Q: The target is an MmcQ/YjbR family DNA-binding protein from Streptosporangium: MAVVDDVRALGIELERSYHAYVRGRLKFRVGQIVYAAFSVDESVMGFAFPKEERAALVVGDPRKFQMPAASELRFNWVHADLALLEPAEAREFVVDAWRMVVPNKLSRAYDLAHPDGPG

The starting binder is a nanobody: EVQLVESGGGLVRAGGSLRLSCAASLRTGSIVIMGMGWFRQDPGKEREFVAAIRIFSSRTSYPDSVKGRFTISKDNARNAVYLQMNNLKPEDTAVYYCAVSTIYTSREESFAYWGQGTQVTVSS

A model of the two together, with the target as the first chain:
Amino acid sequence: MAVVDDVRALGIELERSYHAYVRGRLKFRVGQIVYAAFSVDESVMGFAFPKEERAALVVGDPRKFQMPAASELRFNWVHADLALLEPAEAREFVVDAWRMVVPNKLSRAYDLAHPDGPG
Amino acid sequence: EVQLVESGGGLVRAGGSLRLSCAASLRTGSIVIMGMGWFRQDPGKEREFVAAIRIFSSRTSYPDSVKGRFTISKDNARNAVYLQMNNLKPEDTAVYYCAVSTIYTSREESFAYWGQGTQVTVSS
């Protein structure tokens, strides 16, 4: 069972990443790009995810994963219920979302520094 | 709930190539395969991670010992993965196991379903 505190530190520790709050909602950004965002009650995480793979993920486990709002469908984005994720699973989704918004060089540098993943 | 069948092992000379295959059969029930990977073990040694692929992002990972020589790939329609092993060395001799994770992580302990293994032998 994951909570936002399981991933909060990643939003700062990942290279070029920082926290932003918009209308009381936590977001993880690289530059101007949001790659993770949380509902006001922090129960739902939205995160960058390939839109070509998104439907299969949601169909596979529709309790855990949900399609984003209609206005978000054009973006590489998906929602997850944090309480249904393992903490390690939530951290991996956040790191992989961050990889989508940074150069490959940074993604590879992360792998060298974290051979066992984000923990 | 997931059954894995490896194939493609055998005897090959050093410098040669082999392609391993692993097919996953899902039993009834909602199981989503999140990742697939290959591990190897030689008698008297600890099991070693060889390659993994995340099914939904196609992200791959390899240890330094095989990076550049081995390539994992997937066929989602068949629930299958392949390991292309090039420039094989005697040190690559081992039983190779296919494994599946149903949670989104690259951690070795998250791989919960394992095949029976296929022998790869690399002779000088």

How does it sit on the target?

A: The poses and binding effects discussed here come from structure prediction rather than experiment. Numbering runs sequentially along each chain, without an antibody scheme.

The binder's V32, M34 and F56 cover a largely nonpolar patch around target L57. Its R54 forms salt bridges with E92 and D96 on an acidic target helix, while its R59 lies against target R99 and pairs with D111. Binder residues 103 to 106 follow the acidic helix, with Y104 contacting target E89, E92, F93 and D96.

Q: What does M34I do in the binder's CDR1?

A: It gives a predicted loss, so the starting design remains the current lead. Methionine rests against target L57 and F65, whereas isoleucine only grazes L57. The shorter, branched side chain probably cannot reach as far into this hydrophobic patch.

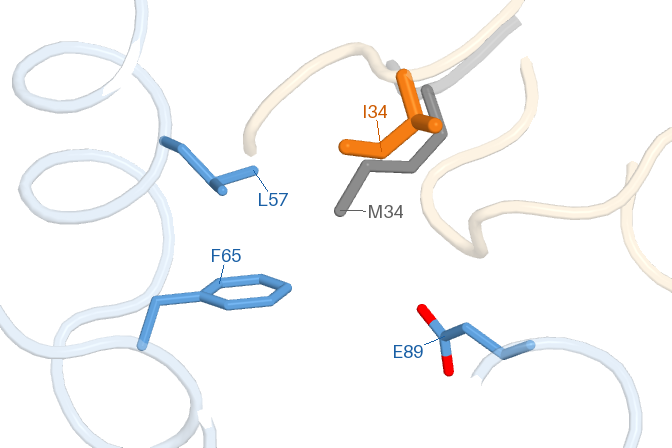
Binder edit M34I near target L57, F65 and E89, with the old side chain gray, the new one orange and target residues blue. Only one of the repeated predictions is pictured each time, with dashes for its possible hydrogen bonds; the discussion ignores those that don't recur across predictions.

Q: What about E108R in CDR3?

A: This mutant is a predicted gain and becomes the current lead. Glutamate has no lasting target contact, and arginine just brushes target D116. Elsewhere, binder F56 loses touch with target A56, and binder T105 stops packing against E92. A positive charge might suit this acidic surface, but the contacts explain little.

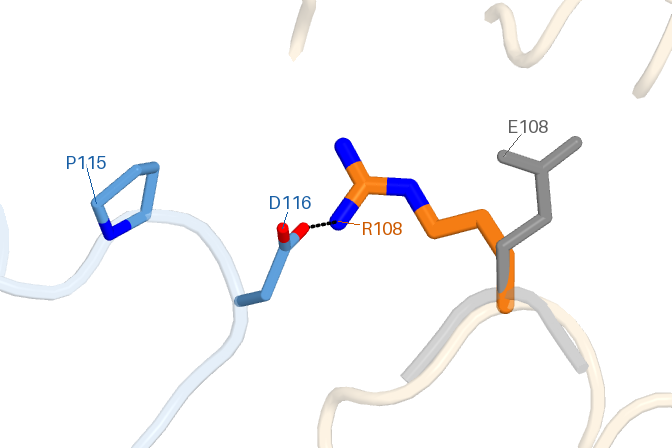
E108R beside target P115 and D116.

Q: And M34I+S106R, in CDR1 and CDR3?

A: A large predicted loss follows, and the pair is dropped. The mutant has no reliable placement on the target. In the current lead, M34 touches target L57 and F65, and S106 hydrogen-bonds to target E92 through both backbone and side chain. M34I is already unfavorable alone and a bulky arginine may add crowding, but their shares are unknown.

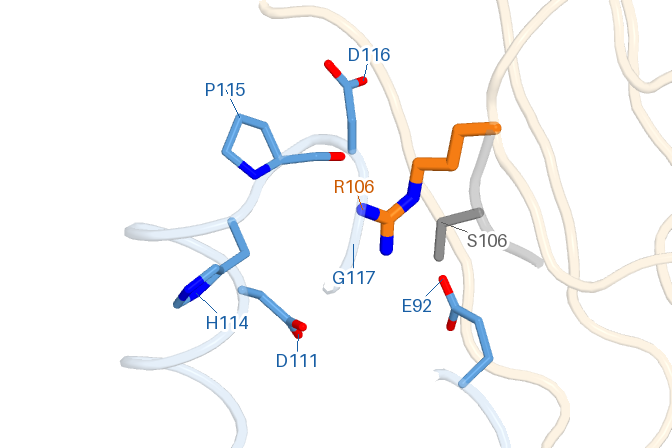
S106R, laid onto the earlier design's pose, near target E92, D111 and D116.

Q: How does R54K fare in CDR2?

A: It takes over as the current lead with a predicted gain. Lysine keeps arginine's salt bridges to target E92 and D96. Nearby, binder R59 switches from target D111 to D96, and binder F56 trades target F49 and E53 for A56. The smaller charged group may let the loop settle differently while still complementing the acids.

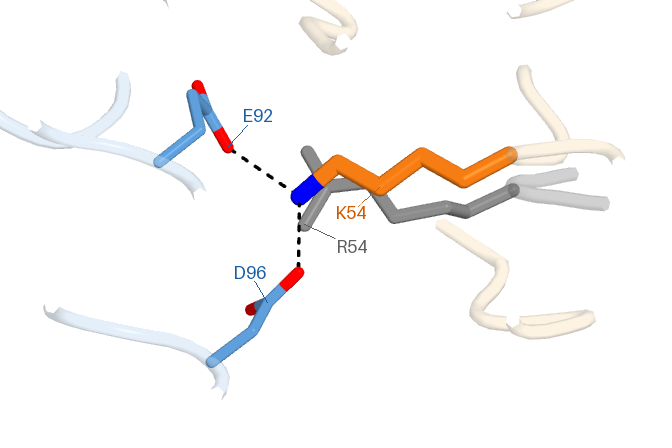
R54K with target E92 and D96.

Q: What happens with F56Y in the same loop?

A: Predicted binding is essentially unchanged, so F56 stays. Both rings lie against target A56 and L57. The added hydroxyl finds no partner, which suggests that the ring supplies the useful contact.

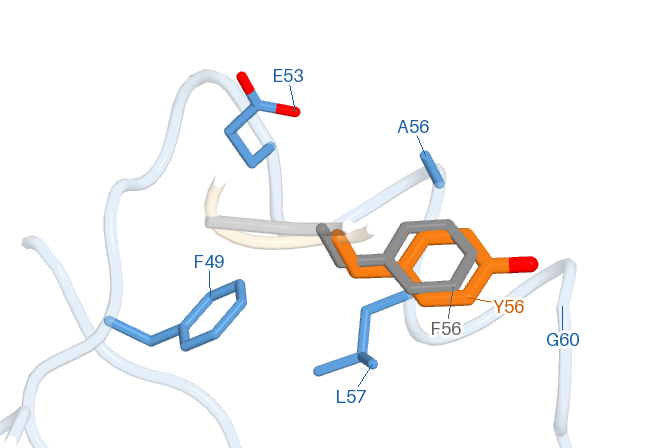
F56Y near target F49, E53, A56 and L57.

Q: What comes of G35I+T105S, in CDR1 and CDR3?

A: Together they bring a predicted gain, and both enter the current lead. Neither glycine nor isoleucine at 35 holds a target contact. T105 hydrogen-bonds to and touches target E92, while serine sits against A88 instead. Binder K54 gains packing with E92, but M34 loses target F65 and R59 loses its packing with D96. Isoleucine might stiffen the binder, or serine might fit the helix more easily; neither can be credited separately.

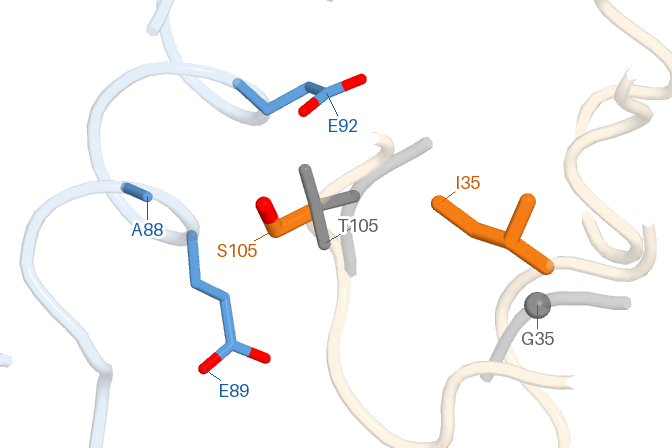
T105S and G35I, with target A88, E89 and E92.

Q: What about I103T+S106E, both in CDR3?

A: The prediction is about level, and neither edit is kept. I103 leans on target E86 and E89, which threonine hardly reaches. Glutamate at 106 retains the backbone hydrogen bond to target E92 but replaces serine's side-chain bond with a nearby like charge. That looks unfavorable, so the contacts do not account for the even result.

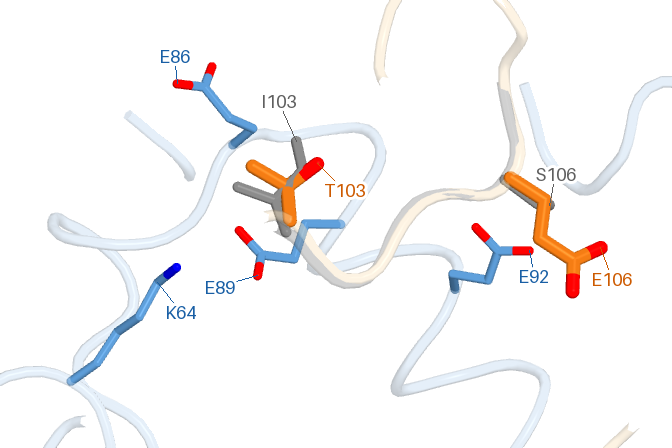
I103T and S106E near target E86, E89 and E92.

Q: Does V32P in CDR1 change anything?

A: It yields neither a predicted gain nor a loss, so valine remains. Valine touches target G60, and proline touches both G60 and D61. Either compact side chain seems adequate for this shallow surface.

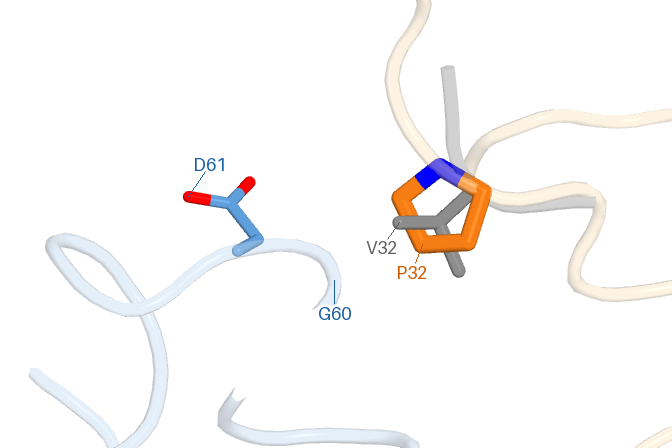
V32P against target G60 and D61.

Q: And Y104N in CDR3?

A: Predicted binding holds roughly steady, and the current lead keeps tyrosine. Asparagine preserves the backbone hydrogen bond to target E89, the hydrogen bond to D96 and contact with F93, but gives up packing against E89, E92 and D96.

Elsewhere, binder R78 pairs with target E53, binder F111 meets target P118, R59 moves from D96 to D111, and K54 loses its packing with E92. The retained bonds and new contacts may make up for the missing ring.

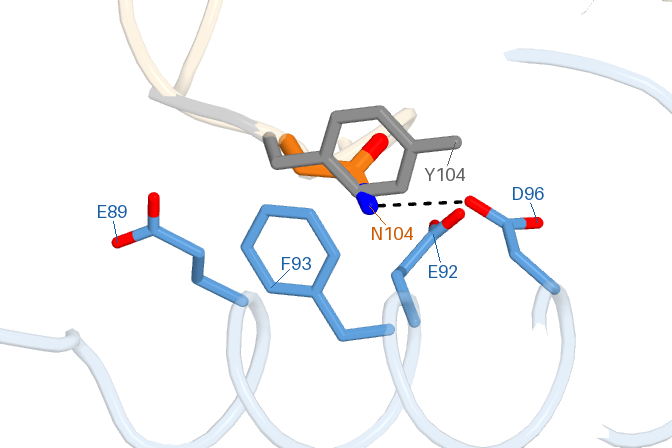
Y104N with target E89, E92, F93 and D96.

Q: How does F56Y+S105G do, across CDR2 and CDR3?

A: The pair is set aside after a predicted loss. Tyrosine keeps target A56 and L57 but lacks phenylalanine's contact with E53. Glycine gives up serine's contact with target A88 and only skims E92, although binder M34 regains F65. Since F56Y alone is neutral in an earlier background, a looser loop with glycine is a plausible cause, but that edit is not tested alone.

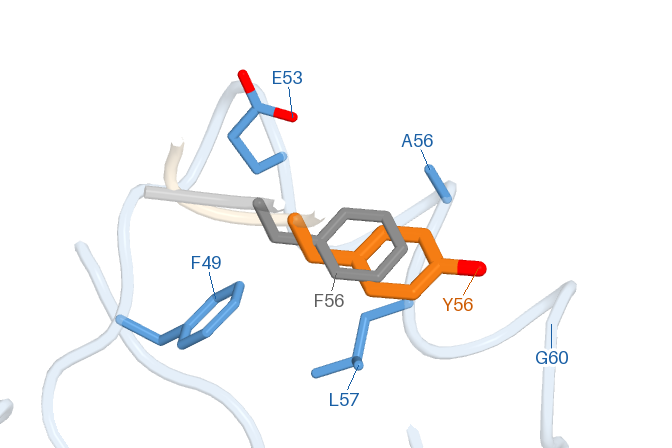
F56Y beside target E53, A56 and L57.

Q: What if R108E restores the original CDR3 residue?

A: There is no appreciable predicted change, and arginine stays. Neither residue keeps a target contact in this background. The earlier gain from E108R may therefore depend on context, and it is weak evidence that this position needs a positive charge.

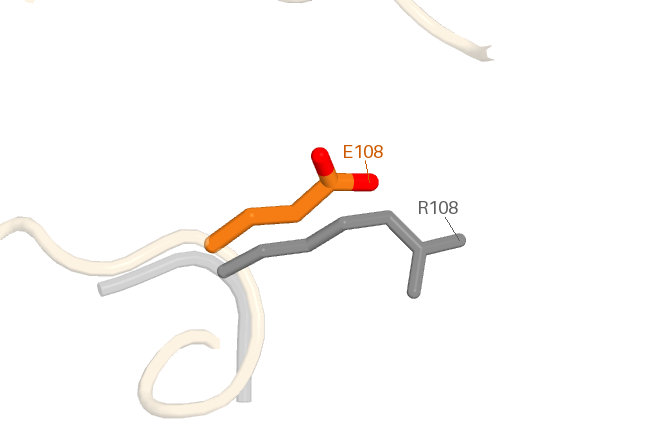
R108E, with no target residue close enough to be drawn.

Q: What is the effect of F56V+Y104S, in CDR2 and CDR3?

A: The predicted loss is large, and both edits are discarded. No dependable bound arrangement emerges. In the current lead, F56 covers target E53, A56 and L57, while Y104 spans target E89 to D96. Shrinking both probably removes too much contact. Given that asparagine is tolerated at 104, losing that ring alone is an insufficient explanation, and the damage cannot be assigned to either edit.

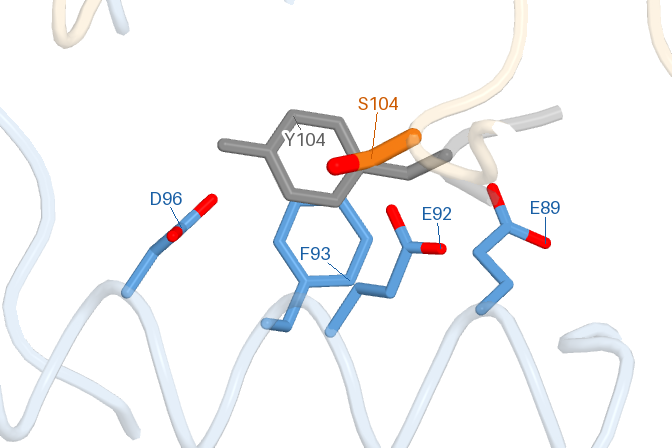
Y104S near target E89, E92, F93 and D96.

Q: What about S57I in CDR2?

A: A predicted gain makes this mutant the current lead. Serine holds no target contact, whereas isoleucine nestles against target F49, P50 and D96. Binder R59 also shifts from D96 to D111, and K54 loses its packing with E92. The likely benefit is that a larger hydrophobic side chain covers nonpolar surface that serine leaves unused.

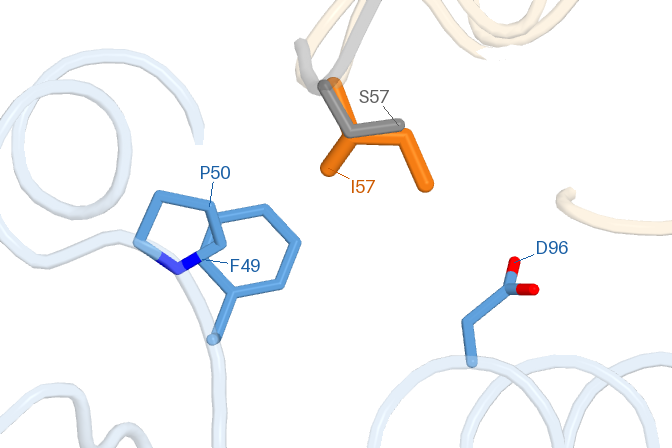
S57I with target F49, P50 and D96.

Q: And V32Y+F111V, in CDR1 and CDR3?

A: They produce a predicted loss and are not carried forward. Tyrosine keeps valine's contact with target G60, adds D61 and hydrogen-bonds to the backbone of target L57. Binder F111 lightly touches target P118, which valine does not. Meanwhile, binder M34 loses L57 and S106 loses its side-chain bond to E92. The bulky tyrosine may displace the binder, or the smaller valine may weaken support for CDR3.

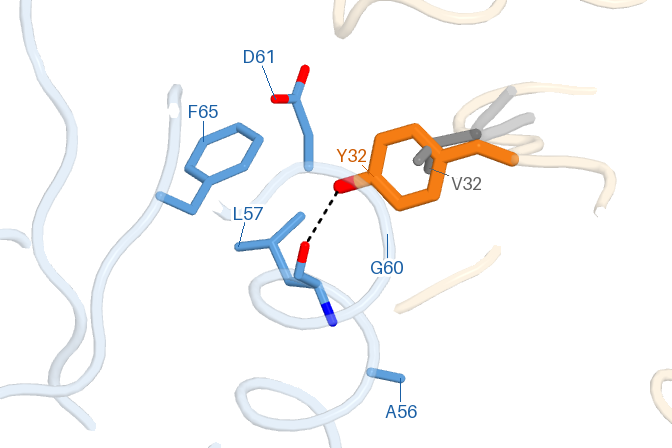
V32Y near target L57, G60 and D61.

Q: How does S106T in CDR3 compare?

A: It comes out about even in the predictions, so serine is retained. Threonine keeps the backbone and side-chain hydrogen bonds to target E92 and also rests against it. The extra methyl group appears to fit without adding much.

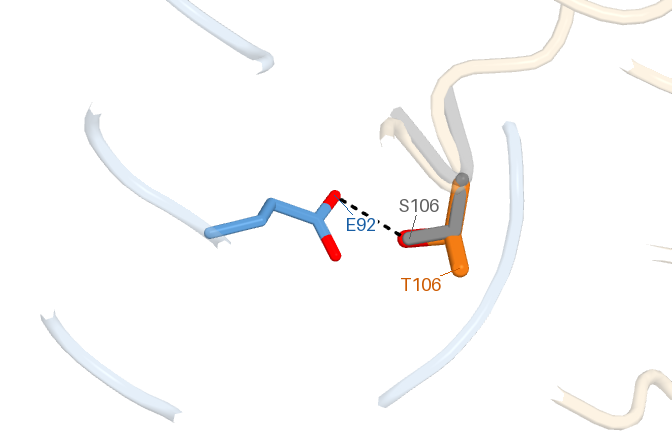
S106T beside target E92.

Q: Which design is best overall?

A: The one carrying G35I+R54K+S57I+T105S+E108R, a large predicted gain over the start with a confidently modelled interface. Its sequence is: EVQLVESGGGLVRAGGSLRLSCAASLRTGSIVIMIMGWFRQDPGKEREFVAAIKIFISRTSYPDSVKGRFTISKDNARNAVYLQMNNLKPEDTAVYYCAVSTIYSSRRESFAYWGQGTQVTVSS

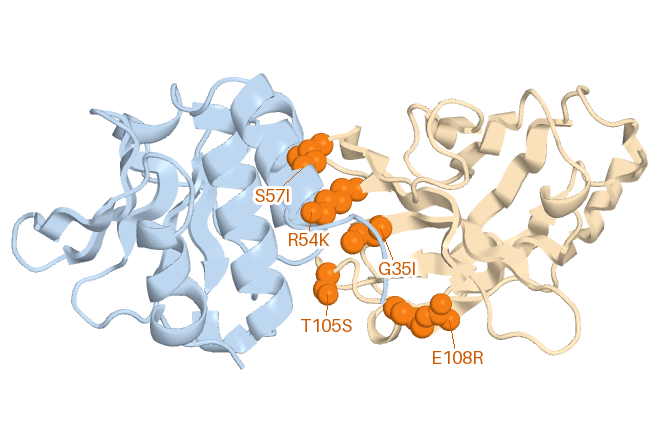
The whole final complex, with the target pale blue, the binder pale orange and side chains that differ from the start as orange spheres.

Q: What does this target want from a binder?

A: The predictions favor hydrophobic cover of the patch around target F49, P50, L57 and F65, together with polar partners for the acidic helix. On the binder, that means a long methionine at 34, an aromatic ring at 56 and a hydrophobic residue such as isoleucine at 57. Lysine is preferred to arginine at 54, facing target E92 and D96.

In CDR3, tyrosine or asparagine at 104 can hydrogen-bond to target D96. Serine or threonine suits 106, though glutamate is tolerated alongside I103T, and all three keep the backbone bond to target E92. I35 and S105 are supported only as a pair, and the case for R108 is mixed.

The predictions argue against isoleucine at 34, especially with arginine at 106, and against shrinking 56 and 104 together. They also disfavor F56Y+S105G and V32Y+F111V, the latter showing that a new hydrogen bond can come at the expense of existing contacts.